Shaping a minibinder against a Leucobacter AbiEi antitoxin domain protein

Let's begin with an arginine. It sits on a helix of our target, an AbiEi antitoxin C-terminal domain-containing protein from an unclassified Leucobacter, and offers a partner both a charged tip and a long hydrocarbon stem. Around it lie leucines, proline-containing loops, a short strand and other arginines. Every structure and outcome here reflects a computer's prediction of the interface, with nothing measured at the bench.

The target sequence, possibly one domain of the protein: MTHSPGPPPIHLLPPAVRSAERLRGTLVPCGPGLRPVAWPEAPRVRAATLEQLCSPSLAAVLATAAWVWGARRALDRPVEVAGGRGGAAAERFDPGLRVRDLRFDAGELHQFGGLRVSTPARTVSDLLRLREDFGAPDRAACRLLLRLVPGGAAEVAASLARHPVPHRRRALERLGDV

The starting binder, a helical design of 76 residues: SEIEKLRKRIQKQLDKVKKKLEKNGSPKSIAKYIILKLMFDKVISMYDNNTNVSVKDLEDMLIDVLVELAMLEEEL

The two are predicted to dock like this:
Amino acid sequence: MTHSPGPPPIHLLPPAVRSAERLRGTLVPCGPGLRPVAWPEAPRVRAATLEQLCSPSLAAVLATAAWVWGARRALDRPVEVAGGRGGAAAERFDPGLRVRDLRFDAGELHQFGGLRVSTPARTVSDLLRLREDFGAPDRAACRLLLRLVPGGAAEVAASLARHPVPHRRRALERLGDV
Amino acid sequence: SEIEKLRKRIQKQLDKVKKKLEKNGSPKSIAKYIILKLMFDKVISMYDNNTNVSVKDLEDMLIDVLVELAMLEEEL
Repeated sequence: MTHSPGPPPIHLLPPAVRSAERLRGTLVPCGPGLRPVAWPEAPRVRAATLEQLCSPSLAAVLATAAWVWGARRALDRPVEVAGGRGGAAAERFDPGLRVRDLRFDAGELHQFGGLRVSTPARTVSDLLRLREDFGAPDRAACRLLLRLVPGGAAEVAASLARHPVPHRRRALERLGDV
Repeated sequence: SEIEKLRKRIQKQLDKVKKKLEKNGSPKSIAKYIILKLMFDKVISMYDNNTNVSVKDLEDMLIDVLVELAMLEEEL
């Protein structure tokens, strides 16, 4: 094989085939979908399970982004996504999704196959600012995400200082407890 | 390039984790480190030898390593 295009597109398999392979144990649960057992549950594999839930114009954010990056063990429901103003009409009626009104600068989104996801740095900033119940699982997720941020906590703090954002003071206080 | 940025980051993290394991590494943690080091070296070799694997696929493989290394370090 001279080319590896990424995780296999499990959603394209016929339902009967997916069911049979799940019974055989060659497909196992991953988020809202399935992954081949031979493909470890890496960010690109997690991202692939989310592709069918939302249009390409949306990005996974907050706890969902943290899950994609491996910083949470389980995918929280509803799945949190963000899109442009006026977009995502069908997604806004899906009770399995929560559409957030968030805007992104260049470099704040990462592309895994067909899914956009907030970068580790932006995900930490958003969790610190916007997570209502910020407890031990959120602190653990932020610790792992910060290991993926060049410059770590200092970079996130600097980013918060550069932009007038809602809940900046709360975010800085929470960052200190991570 | 993104590959070169990731290479430097992963080399730094590999060195950091190796130091921690030299002091108090369990056999399981040491085995994980060795596997991640081998995966990293293989991906870099594929990049350096201009294989038919796309640059994006190589970046994603390096991100796999970086995330697993972060998880290993959290366990230590």

That arginine is the target's Arg147. The binder meets the site mainly with its third helix, helped by its first. All mutations are in the binder, and each variant is built on and compared with the best design so far, which we call the reference.

1. We start with Ala70Ser+Glu73Arg. Both original residues lie on the third helix against the target's Arg147, and Glu73 forms a salt bridge with it. The pair is expected to reduce affinity sharply. The binder no longer has a reliable placement, so we cannot read new contacts. Added polarity at position 70 or the reversed charge at 73 could be responsible, and this variant cannot separate them.

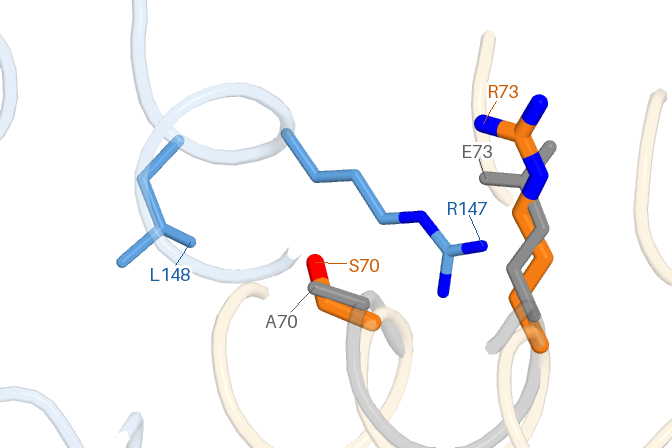
Ala70Ser+Glu73Arg near the target's Arg147 and Leu148, with old side chains in gray, new ones in orange and target residues in blue. These views use one predicted model apiece and draw its polar contacts as dashes; the text follows the consensus of the predictions, so the two can differ.

2. Ala70Asp changes only the small methyl side chain that rests against the target's Arg147. The result is a large predicted loss, again without a trustworthy bound structure. An acid beside an arginine sounds attractive, but this position probably faces a nonpolar surface, where a carboxylate would give up water and get little back.

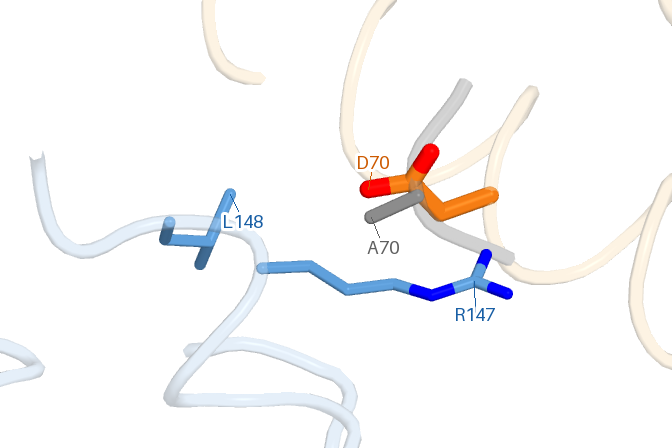
Ala70Asp with the target's Arg147 and Leu148.

3. Next comes Met71Phe, one step along the helix, where the methionine touches the target's Gly70. Predicted binding is much weaker. The phenylalanine keeps that contact and even reaches the target's Leu144, so the contacts alone do not explain the drop. Perhaps a rigid ring fits poorly where a flexible chain can adapt.

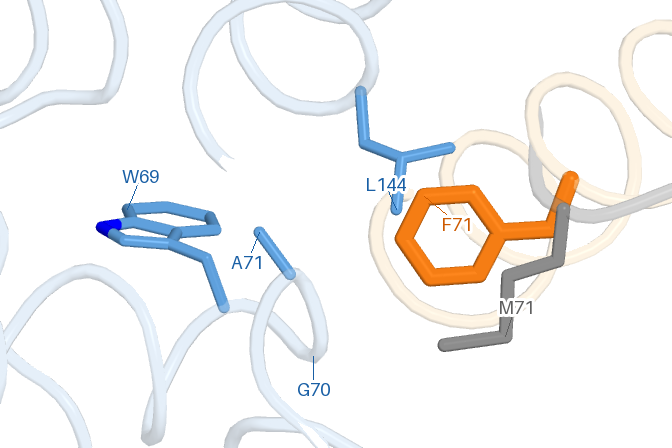
Met71Phe among the target's Trp69, Gly70, Ala71 and Leu144.

4. Glu73Trp replaces a salt bridge to the target's Arg147 with a large aromatic ring. Predicted affinity holds about steady. The tryptophan lies against that arginine, the binder's Gln13 gains a hydrogen bond to it, and the binder's Glu74 loses its salt bridge to it. The binder's Lys16 and Lys20 also no longer sit near its positive charge. These changes may offset one another, and we keep the glutamate.

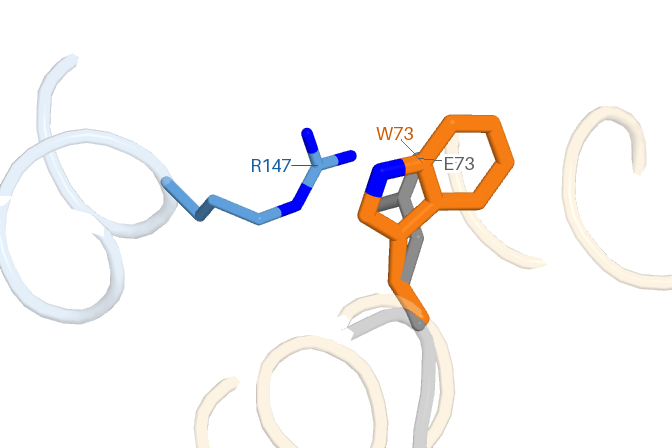
Glu73Trp beside the target's Arg147.

5. Asn52Ser takes us to a binder loop, where the asparagine only grazes the target's His3. No real change is predicted. The serine has no lasting contact with the target, and there was probably little to lose. The starting design remains the reference.

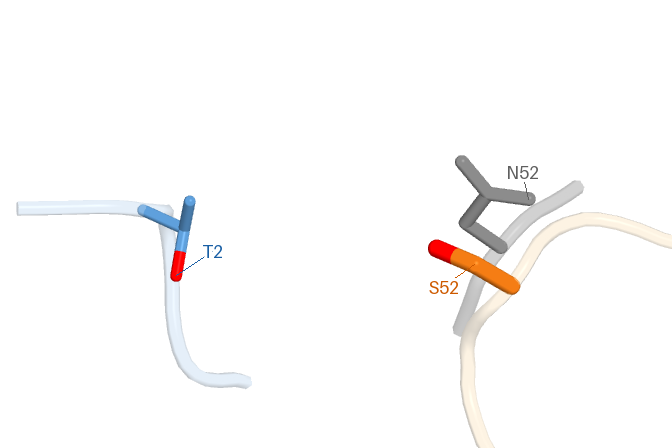
Asn52Ser near the target's Thr2.

6. Glu68Met alters a third-helix residue that makes no consistent contact with the target. This is expected to enhance affinity. The methionine settles against the target's Pro40 and Ala42, a nonpolar patch that plausibly suits it better than a charged group. Nearby, the binder's Asp64 adds contact with the target's Ala42 and a hydrogen bond to the backbone of Arg44, while the binder's Asp60 gains a hydrogen bond to the target's His110. This variant becomes the reference.

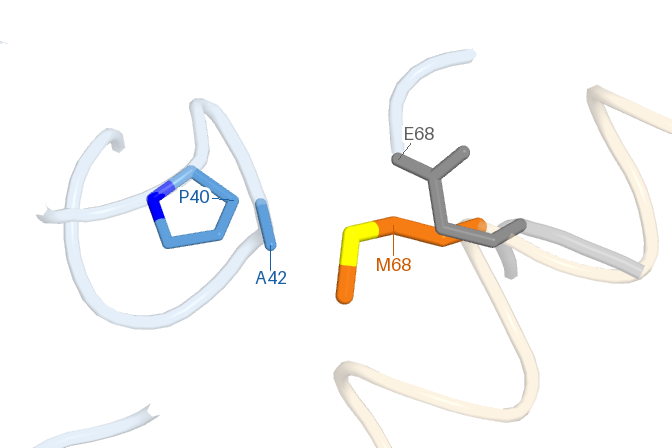
Glu68Met with the target's Pro40 and Ala42.

7. With Asn50Gly we remove a loop side chain that has no regular partner on the target. Predicted binding is essentially unchanged. The glycine finds no partner either, and the loop appears to tolerate the extra freedom. We do not carry it forward.

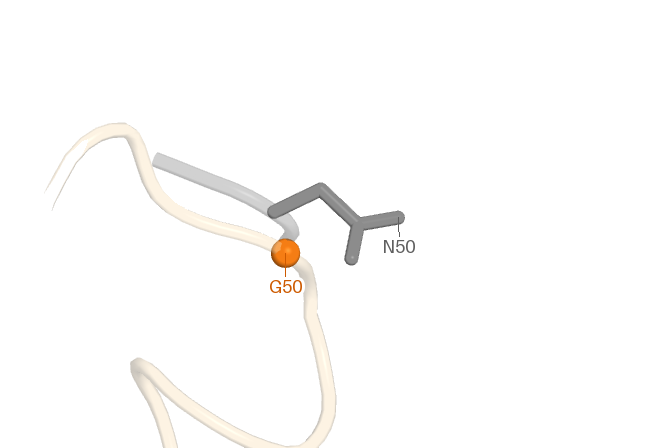
Asn50Gly, with no target residue close enough to be drawn.

8. Now take Glu73Arg alone, reversing the charge of a residue that pairs with the target's Arg147. The prediction comes out about level, and the reference stays. The new arginine still lies against Arg147 despite their like charges, so this salt bridge seems dispensable. That casts suspicion on Ala70Ser in the first variant, although the reference has changed since then.

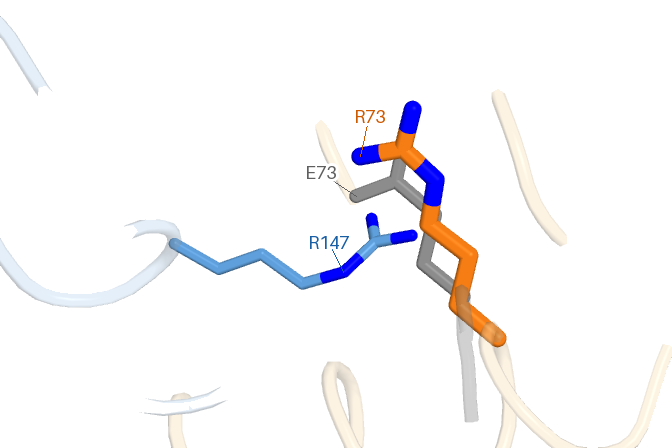
Glu73Arg beside the target's Arg147.

9. Asp64Glu lengthens an acid by one carbon. The aspartate touches the target's Ala42 and Arg44, engaging the arginine through both a salt bridge and a backbone hydrogen bond. We get a steep predicted loss. Glutamate retains the salt bridge and the Ala42 contact, but the backbone bond goes, as do the hydrogen bonds from the binder's Lys56 and Asp60 to the target's His110. Reach seems to matter here as well as charge.

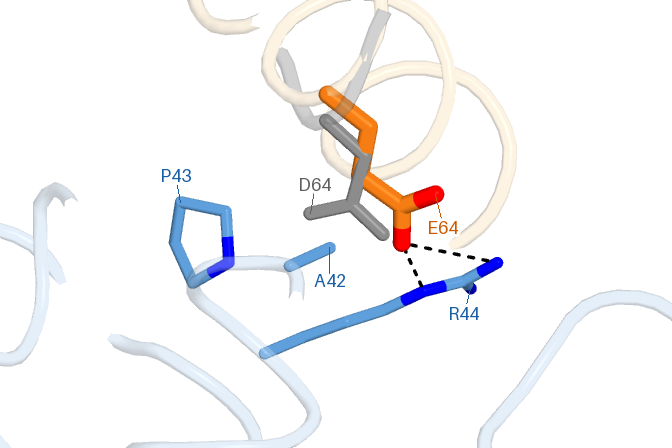
Asp64Glu against the target's Ala42, Pro43 and Arg44.

10. In Met71Phe+Glu74Asp, the methionine starts out against the target's Gly70, while the glutamate touches Leu144 and forms salt bridges with Arg143 and Arg147. Together they are expected to reduce affinity greatly. Phe71 trades the target's Gly70 for Leu144, and the shorter Asp74 keeps Arg143 and Leu144 but lets go of Arg147. Since Met71Phe was costly alone, we cannot say what the aspartate adds.

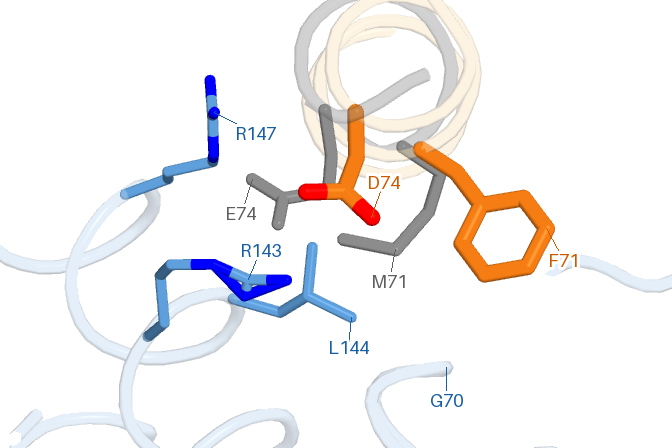
Met71Phe+Glu74Asp with the target's Gly70, Arg143, Leu144 and Arg147.

11. Asp64Arg returns to the acid that contacts the target's Ala42 and bonds to Arg44. Predicted binding is far weaker, and no dependable arrangement of the complex emerges. A long, positive side chain facing the target's arginine would probably bring both crowding and repulsion, consistent with a need for a short acid.

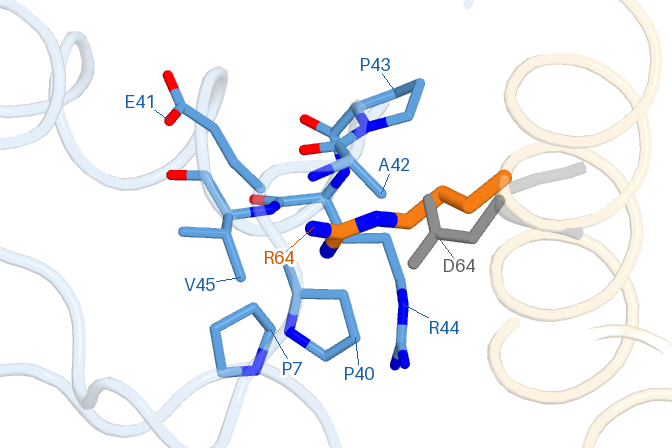
Asp64Arg overlaid on the reference's pose, near the target's Ala42, Pro43, Arg44 and neighboring residues.

12. Val67Leu enlarges a residue in the middle of the binding helix, nestled among the target's Pro43, Trp69 and Leu148. The predicted loss is large, and the binder's position becomes uncertain. Both side chains are hydrophobic, so shape is the likely issue: leucine may reach too far for the helix to lie flush.

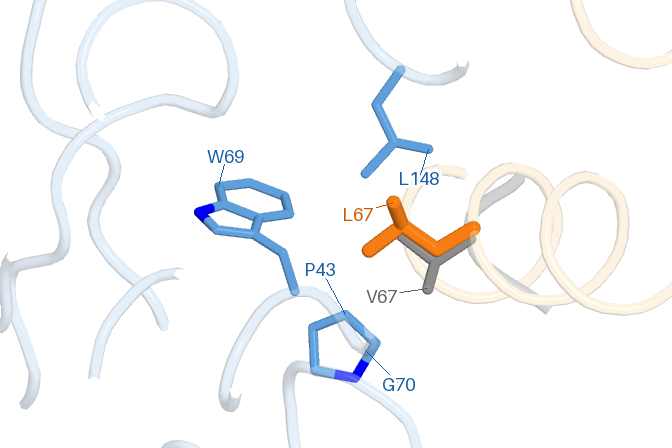
Val67Leu overlaid on the reference's pose, among the target's Pro43, Trp69, Gly70 and Leu148.

13. Over on the first helix, we try Arg9Asn. The arginine lies along the target's Pro150 and donates a hydrogen bond to the backbone of Leu148. Predicted affinity falls a long way. Asparagine merely brushes the target's Arg147 and Leu148. On the third helix, Ala70 gains contact with the target's Leu144 and a backbone hydrogen bond to Arg147, while Glu74 leaves Leu144. In this reference, the long arginine may help set how the binder sits.

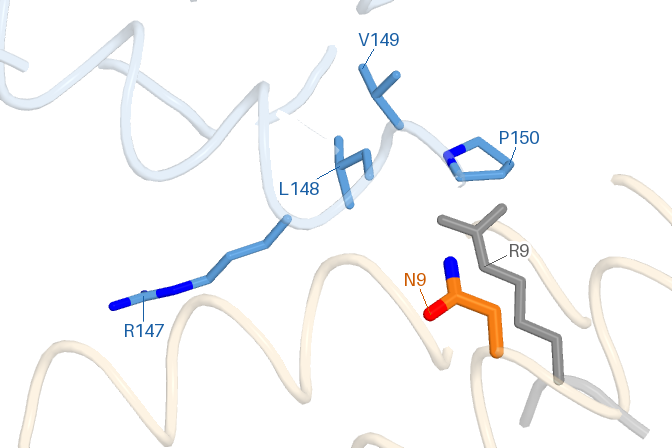
Arg9Asn near the target's Arg147, Leu148, Val149 and Pro150.

14. Lys56Glu+Glu73Asp changes both ends of the third helix. The lysine touches the target's Gln111 and hydrogen-bonds to its backbone and to His110, while the glutamate pairs with Arg147. Predicted binding is much weaker. Glu56 loses its hold on the target, whereas Asp73 keeps its salt bridge, and the binder's Ala70 slips off Arg147. Given the tolerance we have seen at 73, position 56 is the likelier cause, though it is not tested alone.

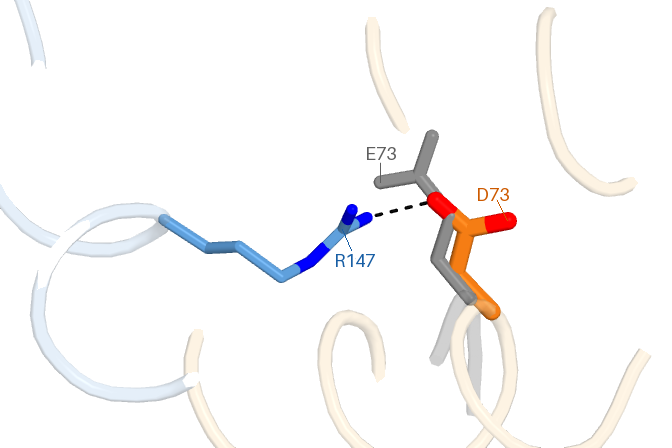
The Glu73Asp mutation beside the target's Arg147.

15. Lys56Phe+Glu74Asp replaces the same lysine at the target's His110 and Gln111, along with the glutamate that bridges Arg143 and Arg147. This brings a heavy predicted loss. Phe56 makes no stable contact, and Asp74 retains the target's Leu144 but neither salt bridge. The binder's Ala70 gains a backbone hydrogen bond to Arg147, apparently too little to compensate. Either mutation, or both, could be responsible.

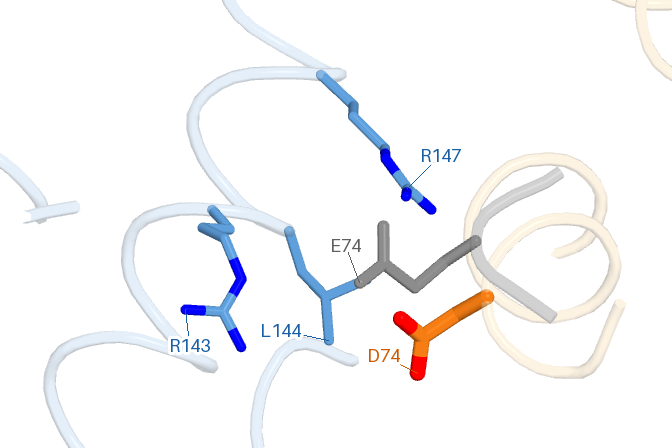
The Glu74Asp mutation with the target's Arg143, Leu144 and Arg147.

16. Now consider Asp60Asn+Ala70Val. The aspartate touches the target's Arg44 and Phe112 and hydrogen-bonds to His110, and the alanine rests on Arg147. The pair gives a predicted gain and becomes the reference. Asn60 keeps those contacts and adds a hydrogen bond to the backbone of the target's Gln111, while the binder's Lys56 gives up its bonds to that strand. Val70 extends to the target's Leu148. An amide can donate hydrogen bonds as a carboxylate cannot, and valine offers more nonpolar surface, but we cannot divide the credit.

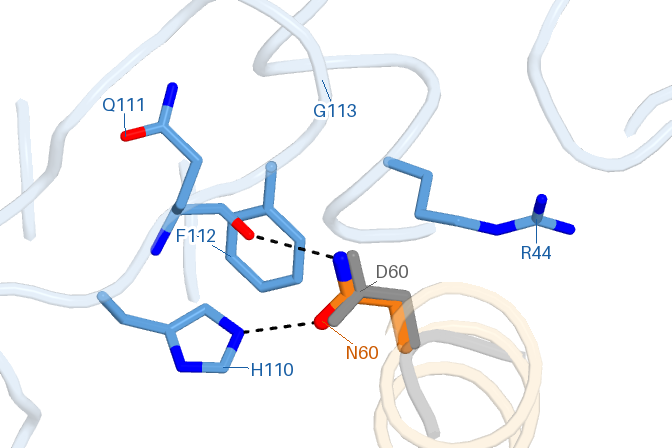
The Asp60Asn mutation among the target's Arg44, His110, Gln111, Phe112 and Gly113.

17. Arg9Glu+Lys56His replaces the arginine at the target's Leu148 and Pro150, and the lysine that now simply leans on Gln111. Affinity is expected to stay much the same, so the reference stands. Glu9 has no persistent contact, while His56 touches the target's Gln111 and hydrogen-bonds to its backbone. The binder's Gln13 bonds to the target's Arg147, and several nonpolar contacts shift. These gains may compensate, or this reference may depend less on Arg9. Either way, the arginine is not always required.

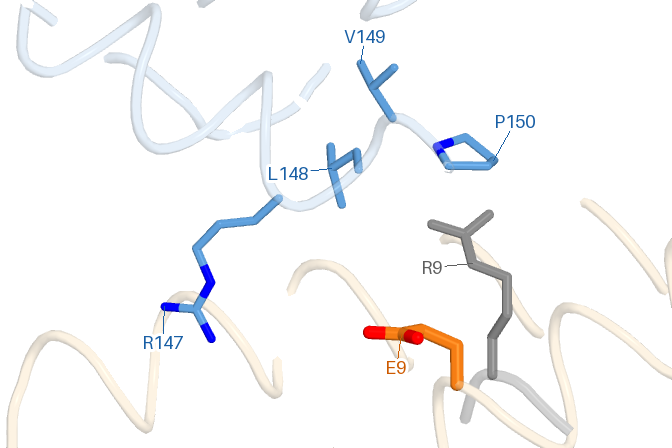
The Arg9Glu mutation near the target's Arg147, Leu148, Val149 and Pro150.

18. Ile35Glu puts a charge on the second helix, where the isoleucine has no sustained contact with the target. Predicted binding is stronger, and this becomes the reference. The glutamate makes no sustained contact either. Elsewhere, the binder's Leu66 picks up the target's Leu148, while Val70 loses it and Val67 leaves the target's Trp69. The contacts offer no clear explanation, though an effect on the binder's own fold or overall charge is possible.

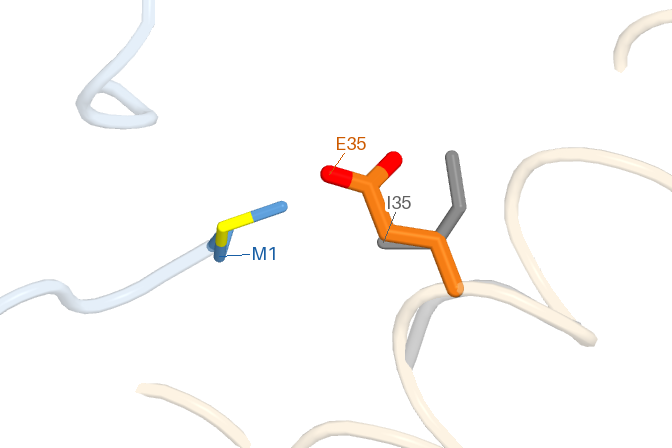
Ile35Glu with the target's Met1.

That variant is our best overall, carrying Ile35Glu+Asp60Asn+Glu68Met+Ala70Val. Its interface is modelled with confidence, and its predicted binding is much stronger than the starting design's.

The final sequence: SEIEKLRKRIQKQLDKVKKKLEKNGSPKSIAKYIELKLMFDKVISMYDNNTNVSVKDLENMLIDVLVMLVMLEEEL

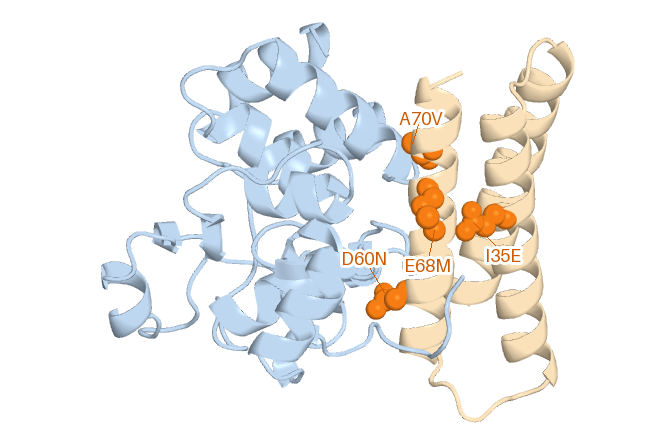
The final complex, with the target in pale blue, the binder in pale orange and side chains that differ from the start as orange spheres.

So what does this target want? The predictions favor a helix with a closely fitted nonpolar face: valine at binder position 67 against the target's Pro43 and Leu148, methionine at 68 over Pro40 and Ala42, methionine at 71 by Gly70 and Leu144, and alanine or valine at 70 against Arg147. For polar contacts, they favor a short aspartate at 64 for the target's Arg44 and, as tested together with Val70, asparagine at 60 for His110 and Gln111.

At the edges, the evidence leans less firmly toward a hydrogen-bond donor at binder position 56, a full-length glutamate at 74 and arginine at 9. Glutamate at 35 is favored for unclear reasons, while 73 and the loop positions 50 and 52 look tolerant. The predictions argue against leucine at 67, phenylalanine at 71, asparagine at 9, aspartate and probably serine at 70, and a longer or positive side chain at 64. On this surface, a side chain's length and shape appear to count as much as its charge.